The target was an anti-sigma factor antagonist from Bacillaceae, possibly a single domain of the full protein.

Target sequence: MSLTIDMLKEGSQMTLYVKGVLDISTTKILDQTLEEIGNIDQLVVDLEGLEFIDSTGVGSIINAIRLSEKQKCKLKLQGMNPMIHDIFDTLGVYYILETVQKEIV

The starting design was a 78-residue minibinder: PDDDDEEERIRRKLKDFFELFERFFDFVEELLERNGSSDEAKEEARRKRGRSLKRLNNDAVKFFFKEYRRERREREKQ

Co-folded model of the target and the binder:
């Protein structure tokens, strides 16, 4: 099982292209990447290359939401396939994201 | 005993999932309190939490059993 994160910085926007499997064995890679991004105005997490996610992986996505609030940066999630979309919708991830983003000025 | 081990693994994932859900809805409600959000926003968060919890109870077992079977099939193909 493996996870690759490609980073693209464009001015004050950072895009993370998350590829592979996001689970208990790989979430530390994403968590460490999130701690390293520094000051930015917008973070985009692209999941088009994500093949599988479990509950631990969802926890890391929510950690990205918590980080966006702490650092007052805007966060966008994109590229979710139908399986990941259903998981995020069921867990309220989109509601959590929307609520946090409304609280950022 | 591979069936018992896998059932226990699924049960642990369900427990972790519910704990994650509670922690993150607690975070949302704390954020709204900290920011002095309206009573309507706080009530909406509570209603959403209740709806999401109901869906989680109904669907989480399906998601975890589906994840388990998919992982097993992938390993067996290799």
């Amino acid at each position: 099982m493996s996870l690759t994160i490609d980073m693209l910085k464009e001015g004050s926007q950072m895009t993370l292209y998350v590829k592979g499997v996001l689970d208990i064995s790989t979430t530390k890679i994403l968590d460490q990447t999130l701690e390293e991004i520094g000051n930015i105005d917008q973070l985009v997490v692209d999941l088009e290359g994500l093949e599988f996610i479990d509950s631990t992986g969802v926890g890391s996505i929510i950690n990205a939401i918590r980080l966006s609030e702490k650092q007052k940066c805007k966060l966008k999630l994109q590229g979710m396939n139908p399986m990941i979309h259903d998981i995020f919708d069921t867990l309220g991830v989109y509601y959590i994201l929307e609520t946090v983003q409304k609280e950022i000025v | 005993p591979d069936d018992d081990d896998e059932e226990e693994r699924i049960r642990r994932k369900l427990k972790d999932f519910f704990e994650l859900f509670e922690r993150f809805f607690d975070f949302v409600e704390e954020l709204l309190e900290r920011n002095g959000s309206s009573d309507e926003a706080k009530e909406e968060a509570r209603r959403k939490r209740g709806r999401s919890l109901k869906r989680l109870n109904n669907d989480a077992v399906k998601f975890f059993f589906k994840e388990y079977r998919r992982e097993r099939r992938e390993r067996e193909k290799q």

The site on the target was largely helical. Its hydrophobic residues, including Ile62, Leu91, Tyr95, Ile96 and Val100, lay among polar ones such as Ser55, Arg66, Asp89 and Glu103. The binder covered this surface with two helices, the first presenting a row of mostly nonpolar side chains and the second reaching the target's Asp89, Thr90, Leu91 and Tyr95, among others. All structures and binding outcomes described here were predicted by computer rather than measured.

## Candidate 1: positions 25, 28, 44 and 48

The binder received threonine in place of Phe25, leucine in place of Val28, tyrosine in place of Glu44 and phenylalanine in place of Lys48. Computed binding went down. Originally, Phe25 had rested against the target's Tyr95 and Ile96, and Val28 against Ile96 and Thr99, while Lys48 and, marginally, Glu44 touched Tyr95. The candidate could not be placed reliably, and no single swap could be blamed. The starting design remained the current lead.

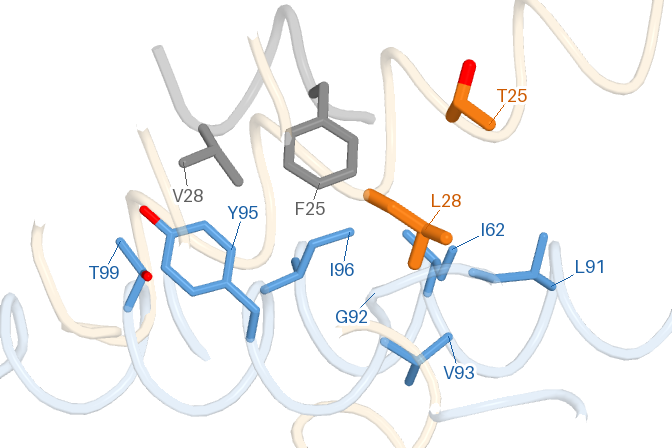
Leucine in place of Val28 and threonine in place of Phe25, overlaid on the earlier pose near target Tyr95, Ile96 and Thr99, with old side chains gray, new ones orange and target residues blue. Each close-up shows one of several predicted models, with close polar atoms joined by dashes; some don't hold up in repeat predictions, and the text doesn't count them.

## Candidate 2: positions 20, 24, 27 and 62

With glutamine in place of Leu20, methionine in place of Phe24, tryptophan in place of Phe27 and arginine in place of Lys62, the modelled interaction became much stronger.

Leu20 had lain against the target's Gly59, whereas Gln20 hydrogen-bonded to the backbone of Ser55. Phe24 had contacted target Ile62 and Arg66; the flexible methionine kept Ile62 and reached Leu91 and Ile96, an entirely hydrophobic setting. Trp27 retained the target's Arg66 and Val100 and exchanged Glu69 for Ile65, plausibly a better partner for a broad ring. Binder position 62 made no lasting contact in either form.

Elsewhere, binder Phe17 gained target Asp54, although Leu31 lost Val100 and Glu103, and Arg34 lost its salt bridge to Glu69. The credit could not be divided among the swaps, and all four were carried forward in the current lead.

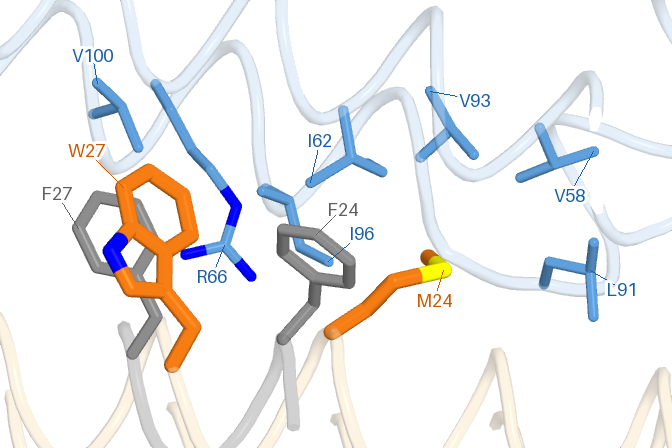
Methionine in place of Phe24 and tryptophan in place of Phe27, with target Ile62, Arg66, Leu91, Ile96 and Val100.

## Candidate 3: position 16

Phenylalanine in place of Asp16 was predicted to destabilize the complex. The aspartate had only grazed target Ser55, and the ring merely brushed Ser55 and Thr56. Binder Leu31 regained target Val100 and Glu103, but Gln20 lost its hydrogen bond, and Phe17 and Phe21 parted from target Asp54 and Leu91, respectively. The added bulk apparently disturbed its neighbours without finding a surface of its own.

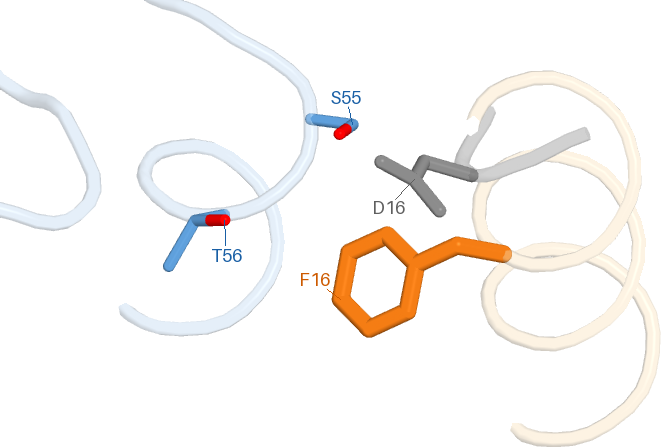
Phenylalanine in place of Asp16, beside target Ser55 and Thr56.

## Candidate 4: position 25

Valine in place of Phe25 sent computed binding sharply down. In the current lead, the ring lay across the target's Gly92, Tyr95 and Ile96. No dependable arrangement emerged for this candidate, but a short, branched side chain probably could not span that patch.

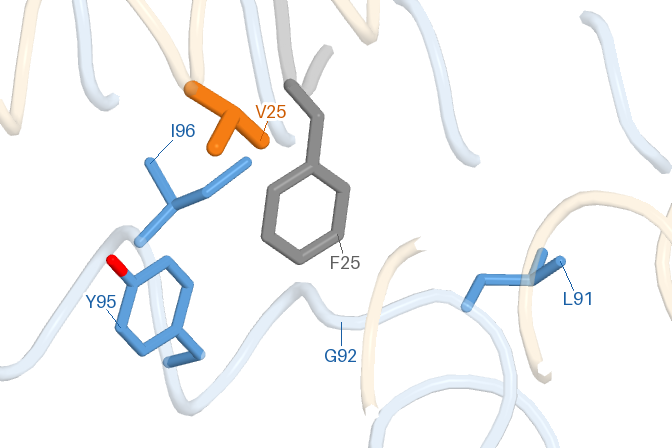
Valine in place of Phe25, with target Leu91, Gly92, Tyr95 and Ile96.

## Candidate 5: position 55

With phenylalanine in place of Arg55, the modelled interaction became far weaker. Arginine had lain along the target's Asp89 and Thr90, forming a salt bridge with the former and a hydrogen bond with the latter. Phenylalanine could supply neither bond, a likely reason for the decline, although its own placement was uncertain.

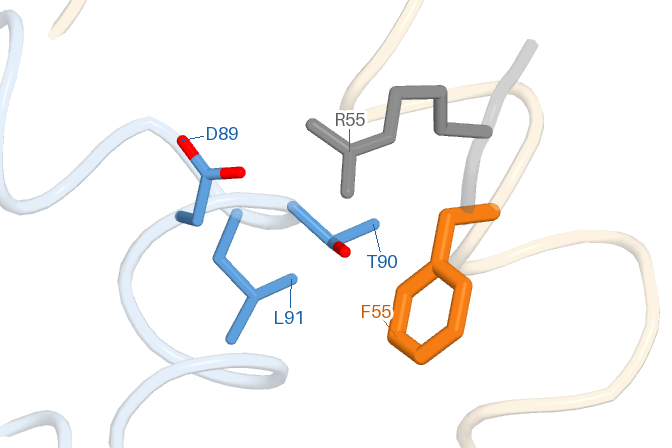
Phenylalanine in place of Arg55, near target Asp89, Thr90 and Leu91.

## Candidate 6: position 55

Asparagine in place of Arg55 was predicted to destabilize the complex severely. The shorter, neutral side chain scarcely reached target Thr90 and lost Asp89 altogether. Binder Phe17 and Met24 also lost target Asp54 and Leu91, respectively. Together with the phenylalanine result, this suggested that neither bulk nor polarity could substitute for arginine's reach and positive charge.

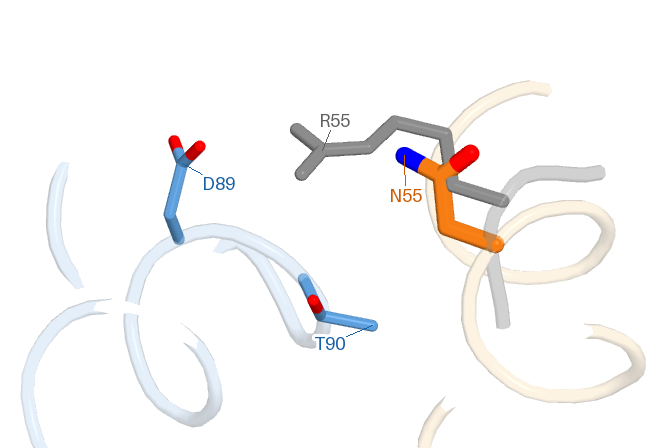
Asparagine in place of Arg55, beside target Asp89 and Thr90.

## Candidate 7: position 25

Isoleucine in place of Phe25 made the modelled interaction much weaker, and the model gave no trustworthy pose. Isoleucine is strongly hydrophobic, so the target's Gly92, Tyr95 and Ile96 seemed to need something more, perhaps the length and flat face of a ring.

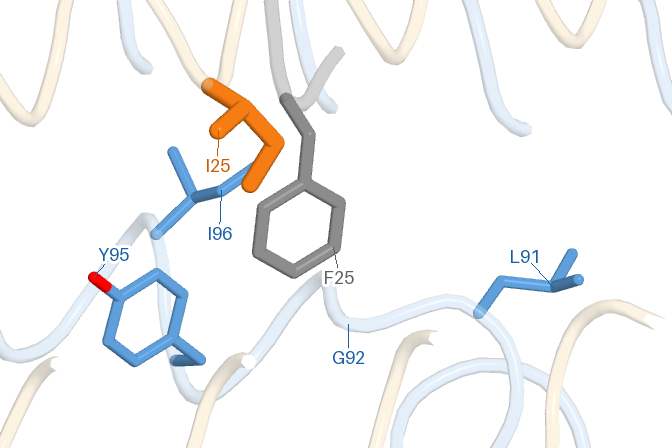
Isoleucine in place of Phe25, with target Leu91, Gly92, Tyr95 and Ile96.

## Candidate 8: positions 27, 44, 45 and 56

This candidate combined methionine in place of Trp27, lysine in place of Glu44, proline in place of Ala45 and arginine in place of Leu56. Computed binding fell steeply, and the new contacts could not be established.

Trp27 had covered target Ile65, Arg66 and Val100, and Leu56 had rested on Thr90 and Leu91. Glu44 had skimmed target Tyr95, to which the Ala45 backbone was hydrogen-bonded. A lost ring, a proline within a helix and a charge beside a hydrophobic residue were all plausible causes, but none was isolated.

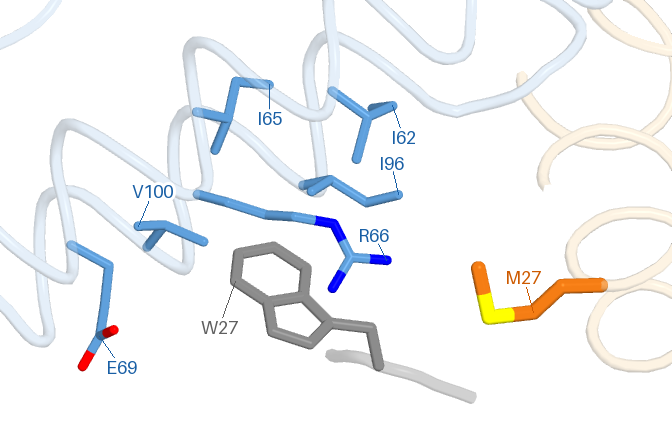
Methionine in place of Trp27, overlaid on the earlier pose near target Ile65, Arg66 and Val100.

## Candidate 9: position 70

Tyrosine in place of Arg70 left computed binding about the same. Arginine had touched target Phe52, whereas tyrosine found no consistent partner, and binder Phe63 lost target Ile87. These contacts therefore appeared to contribute little. The swap was not kept.

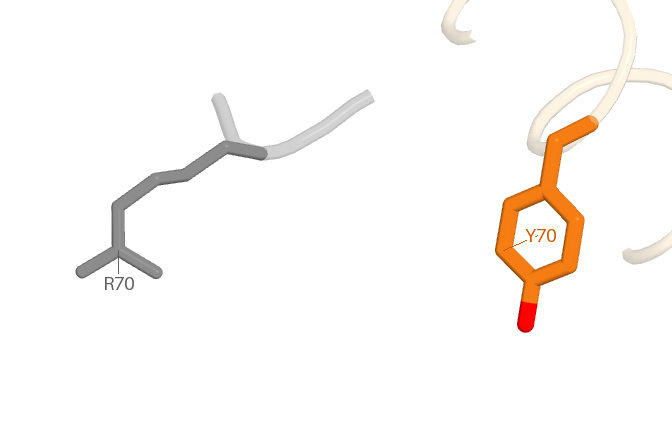
Tyrosine in place of Arg70, with the old binder overlaid on the new pose and no target residue near enough to draw.

## Candidate 10: position 56

Glycine in place of Leu56 greatly weakened the modelled interaction. Without the side chain, contact with target Thr90 and Leu91 almost vanished, and the binder shifted. Its Phe17 picked up target Val58 but lost Asp54, and its Phe21 picked up Ile62 and Val93. Meanwhile, Gln20 lost its hydrogen bond and Met24 left target Leu91. Leucine probably helped seat the binder, and glycine may also have loosened the helix.

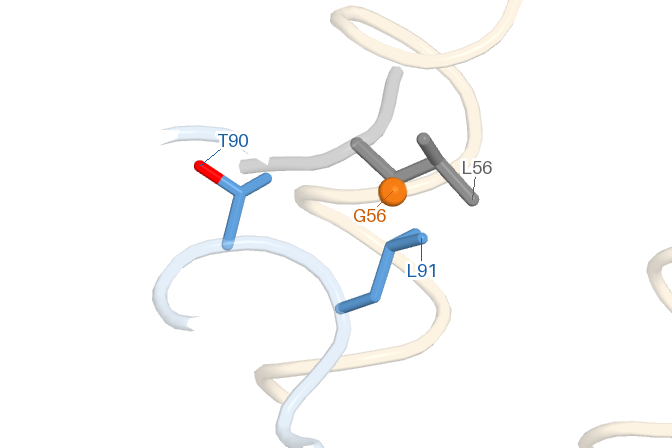
Glycine in place of Leu56, beside target Thr90 and Leu91.

## Candidate 11: position 48

With alanine in place of Lys48, the predicted stability of the complex was essentially unchanged. Alanine still touched target Tyr95, suggesting that lysine's length and charge were dispensable. Binder Gln20 lost its hydrogen bond without evident cost, so that bond alone was unlikely to explain the declines in other candidates. The current lead kept its lysine.

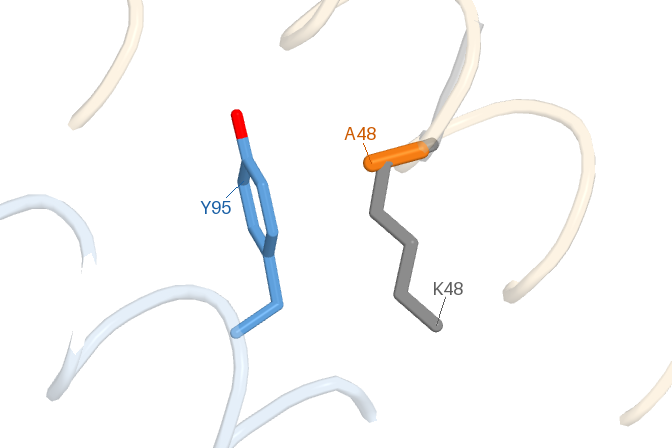
Alanine in place of Lys48, next to target Tyr95.

## Candidate 12: position 32

Tryptophan in place of Leu32 was predicted to destabilize the complex greatly. Leucine had sat against target Glu103, where there may have been too little room for an indole ring. With the candidate's position unresolved, no contacts could confirm this.

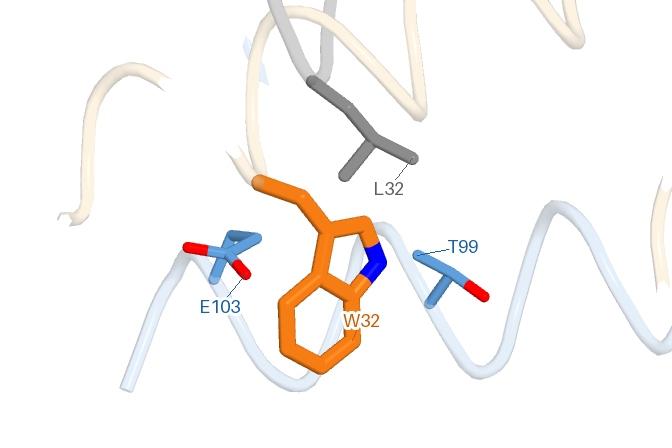
Tryptophan in place of Leu32, near target Thr99 and Glu103.

## Candidate 13: position 25

With aspartate in place of Phe25, computed binding dropped far below that of the current lead, and no reliable complex was obtained. The swap offered a small, charged group to the largely nonpolar patch at target Gly92, Tyr95 and Ile96. It probably added the cost of burying a charge to the loss of the ring.

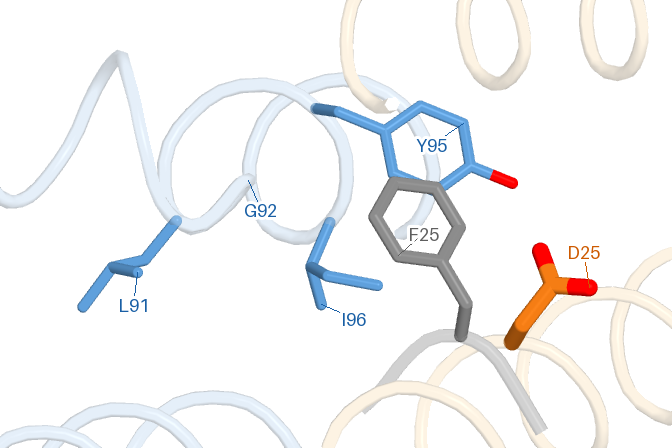
Aspartate in place of Phe25, with target Leu91, Gly92, Tyr95 and Ile96.

## Candidate 14: position 56

Isoleucine in place of Leu56 left the modelled interaction far weaker. The side chain kept target Leu91 but lost Thr90, and binder Gln20 lost its hydrogen bond. These modest changes did not fully explain so large an effect. Because the two isomers differ in where they branch, shape seemed to matter here, as well as the bulk that glycine had lacked.

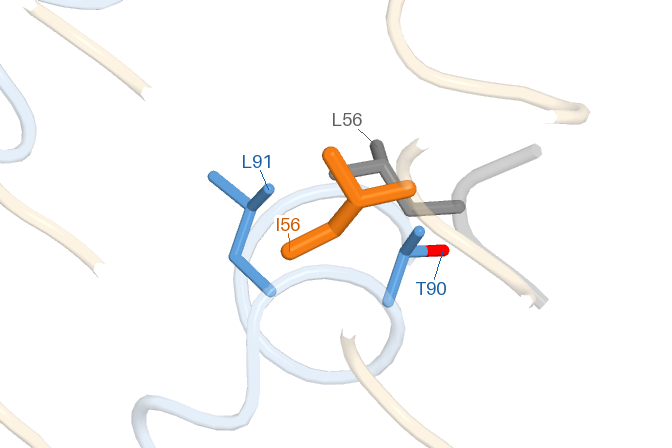
Isoleucine in place of Leu56, beside target Thr90 and Leu91.

## Candidate 15: position 44

Aspartate in place of Glu44 was predicted to stabilize the complex. Glutamate had made only glancing contact with target Tyr95, whereas aspartate hydrogen-bonded to it. Removing one methylene preserved the charge and presumably placed the carboxylate better. This candidate became the current lead.

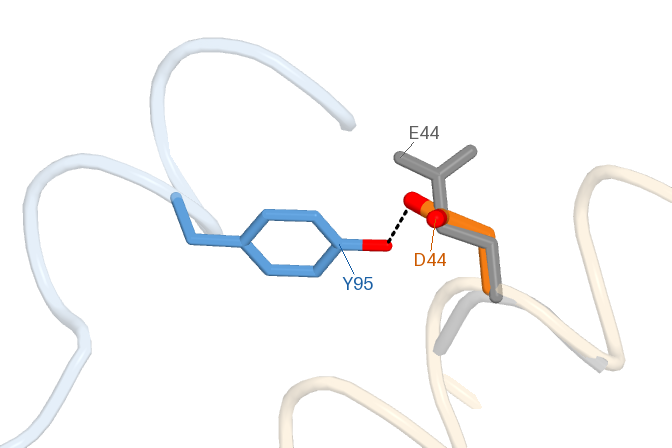
Aspartate in place of Glu44, next to target Tyr95.

## Candidate 16: position 28

With leucine in place of Val28, computed binding went up, and the swap was kept. Valine had contacted only target Thr99 in the current lead, while the longer leucine also reached Tyr95 and Ile96, probably filling the hydrophobic space more fully. Binder Gln20 also settled against target Ser55. The same swap had appeared in candidate 1, where its companions or the different background may have hidden its value.

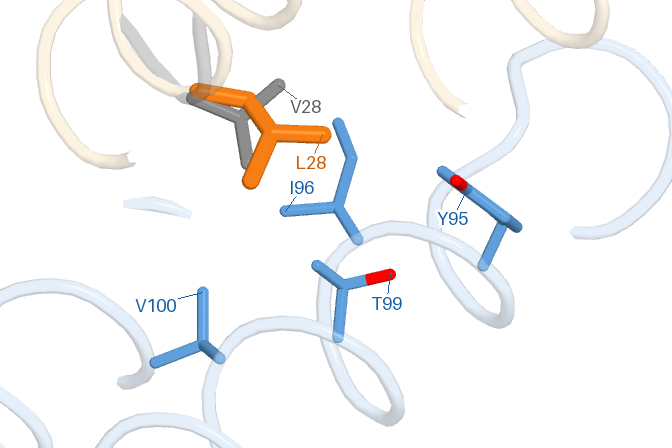
Leucine in place of Val28, with target Tyr95, Ile96, Thr99 and Val100.

## The resulting design

Candidate 16 was the best design overall, with a modelled interaction far stronger than at the start and a confidently predicted interface. Its new residues were Gln20, Met24, Trp27, Leu28, Asp44 and Arg62.

Final sequence: PDDDDEEERIRRKLKDFFEQFERMFDWLEELLERNGSSDEAKEDARRKRGRSLKRLNNDAVRFFFKEYRRERREREKQ

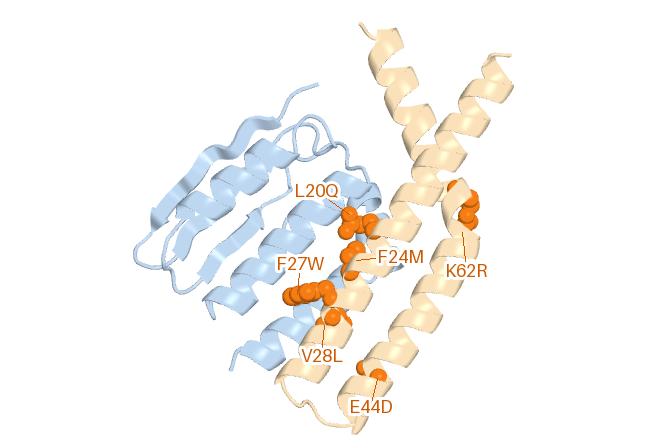
The whole final complex, with the target pale blue, the binder pale orange and side chains that differ from the start as orange spheres.

The predictions favored a binder that closely fitted the surface around target Tyr95 and Ile96, with an aromatic ring at binder position 25, leucine's reach at 28 and a short hydrogen-bond acceptor at 44. They also favored a long, positive arginine at 55 for target Asp89 and Thr90, and leucine's particular shape at 56 for Thr90 and Leu91. The binder's polar Gln20, flexible Met24 and broad Trp27 were supported only as a group, together with Arg62, while positions 48 and 70 tolerated the swaps tried.

The changes to avoid, according to the predictions, were smaller nonaromatic residues at binder position 25, neutral ones at 55, glycine or isoleucine at 56, and bulky rings at 16 or 32. Hydrophobic character alone did not preserve computed binding, which appeared to depend on each side chain's length and shape.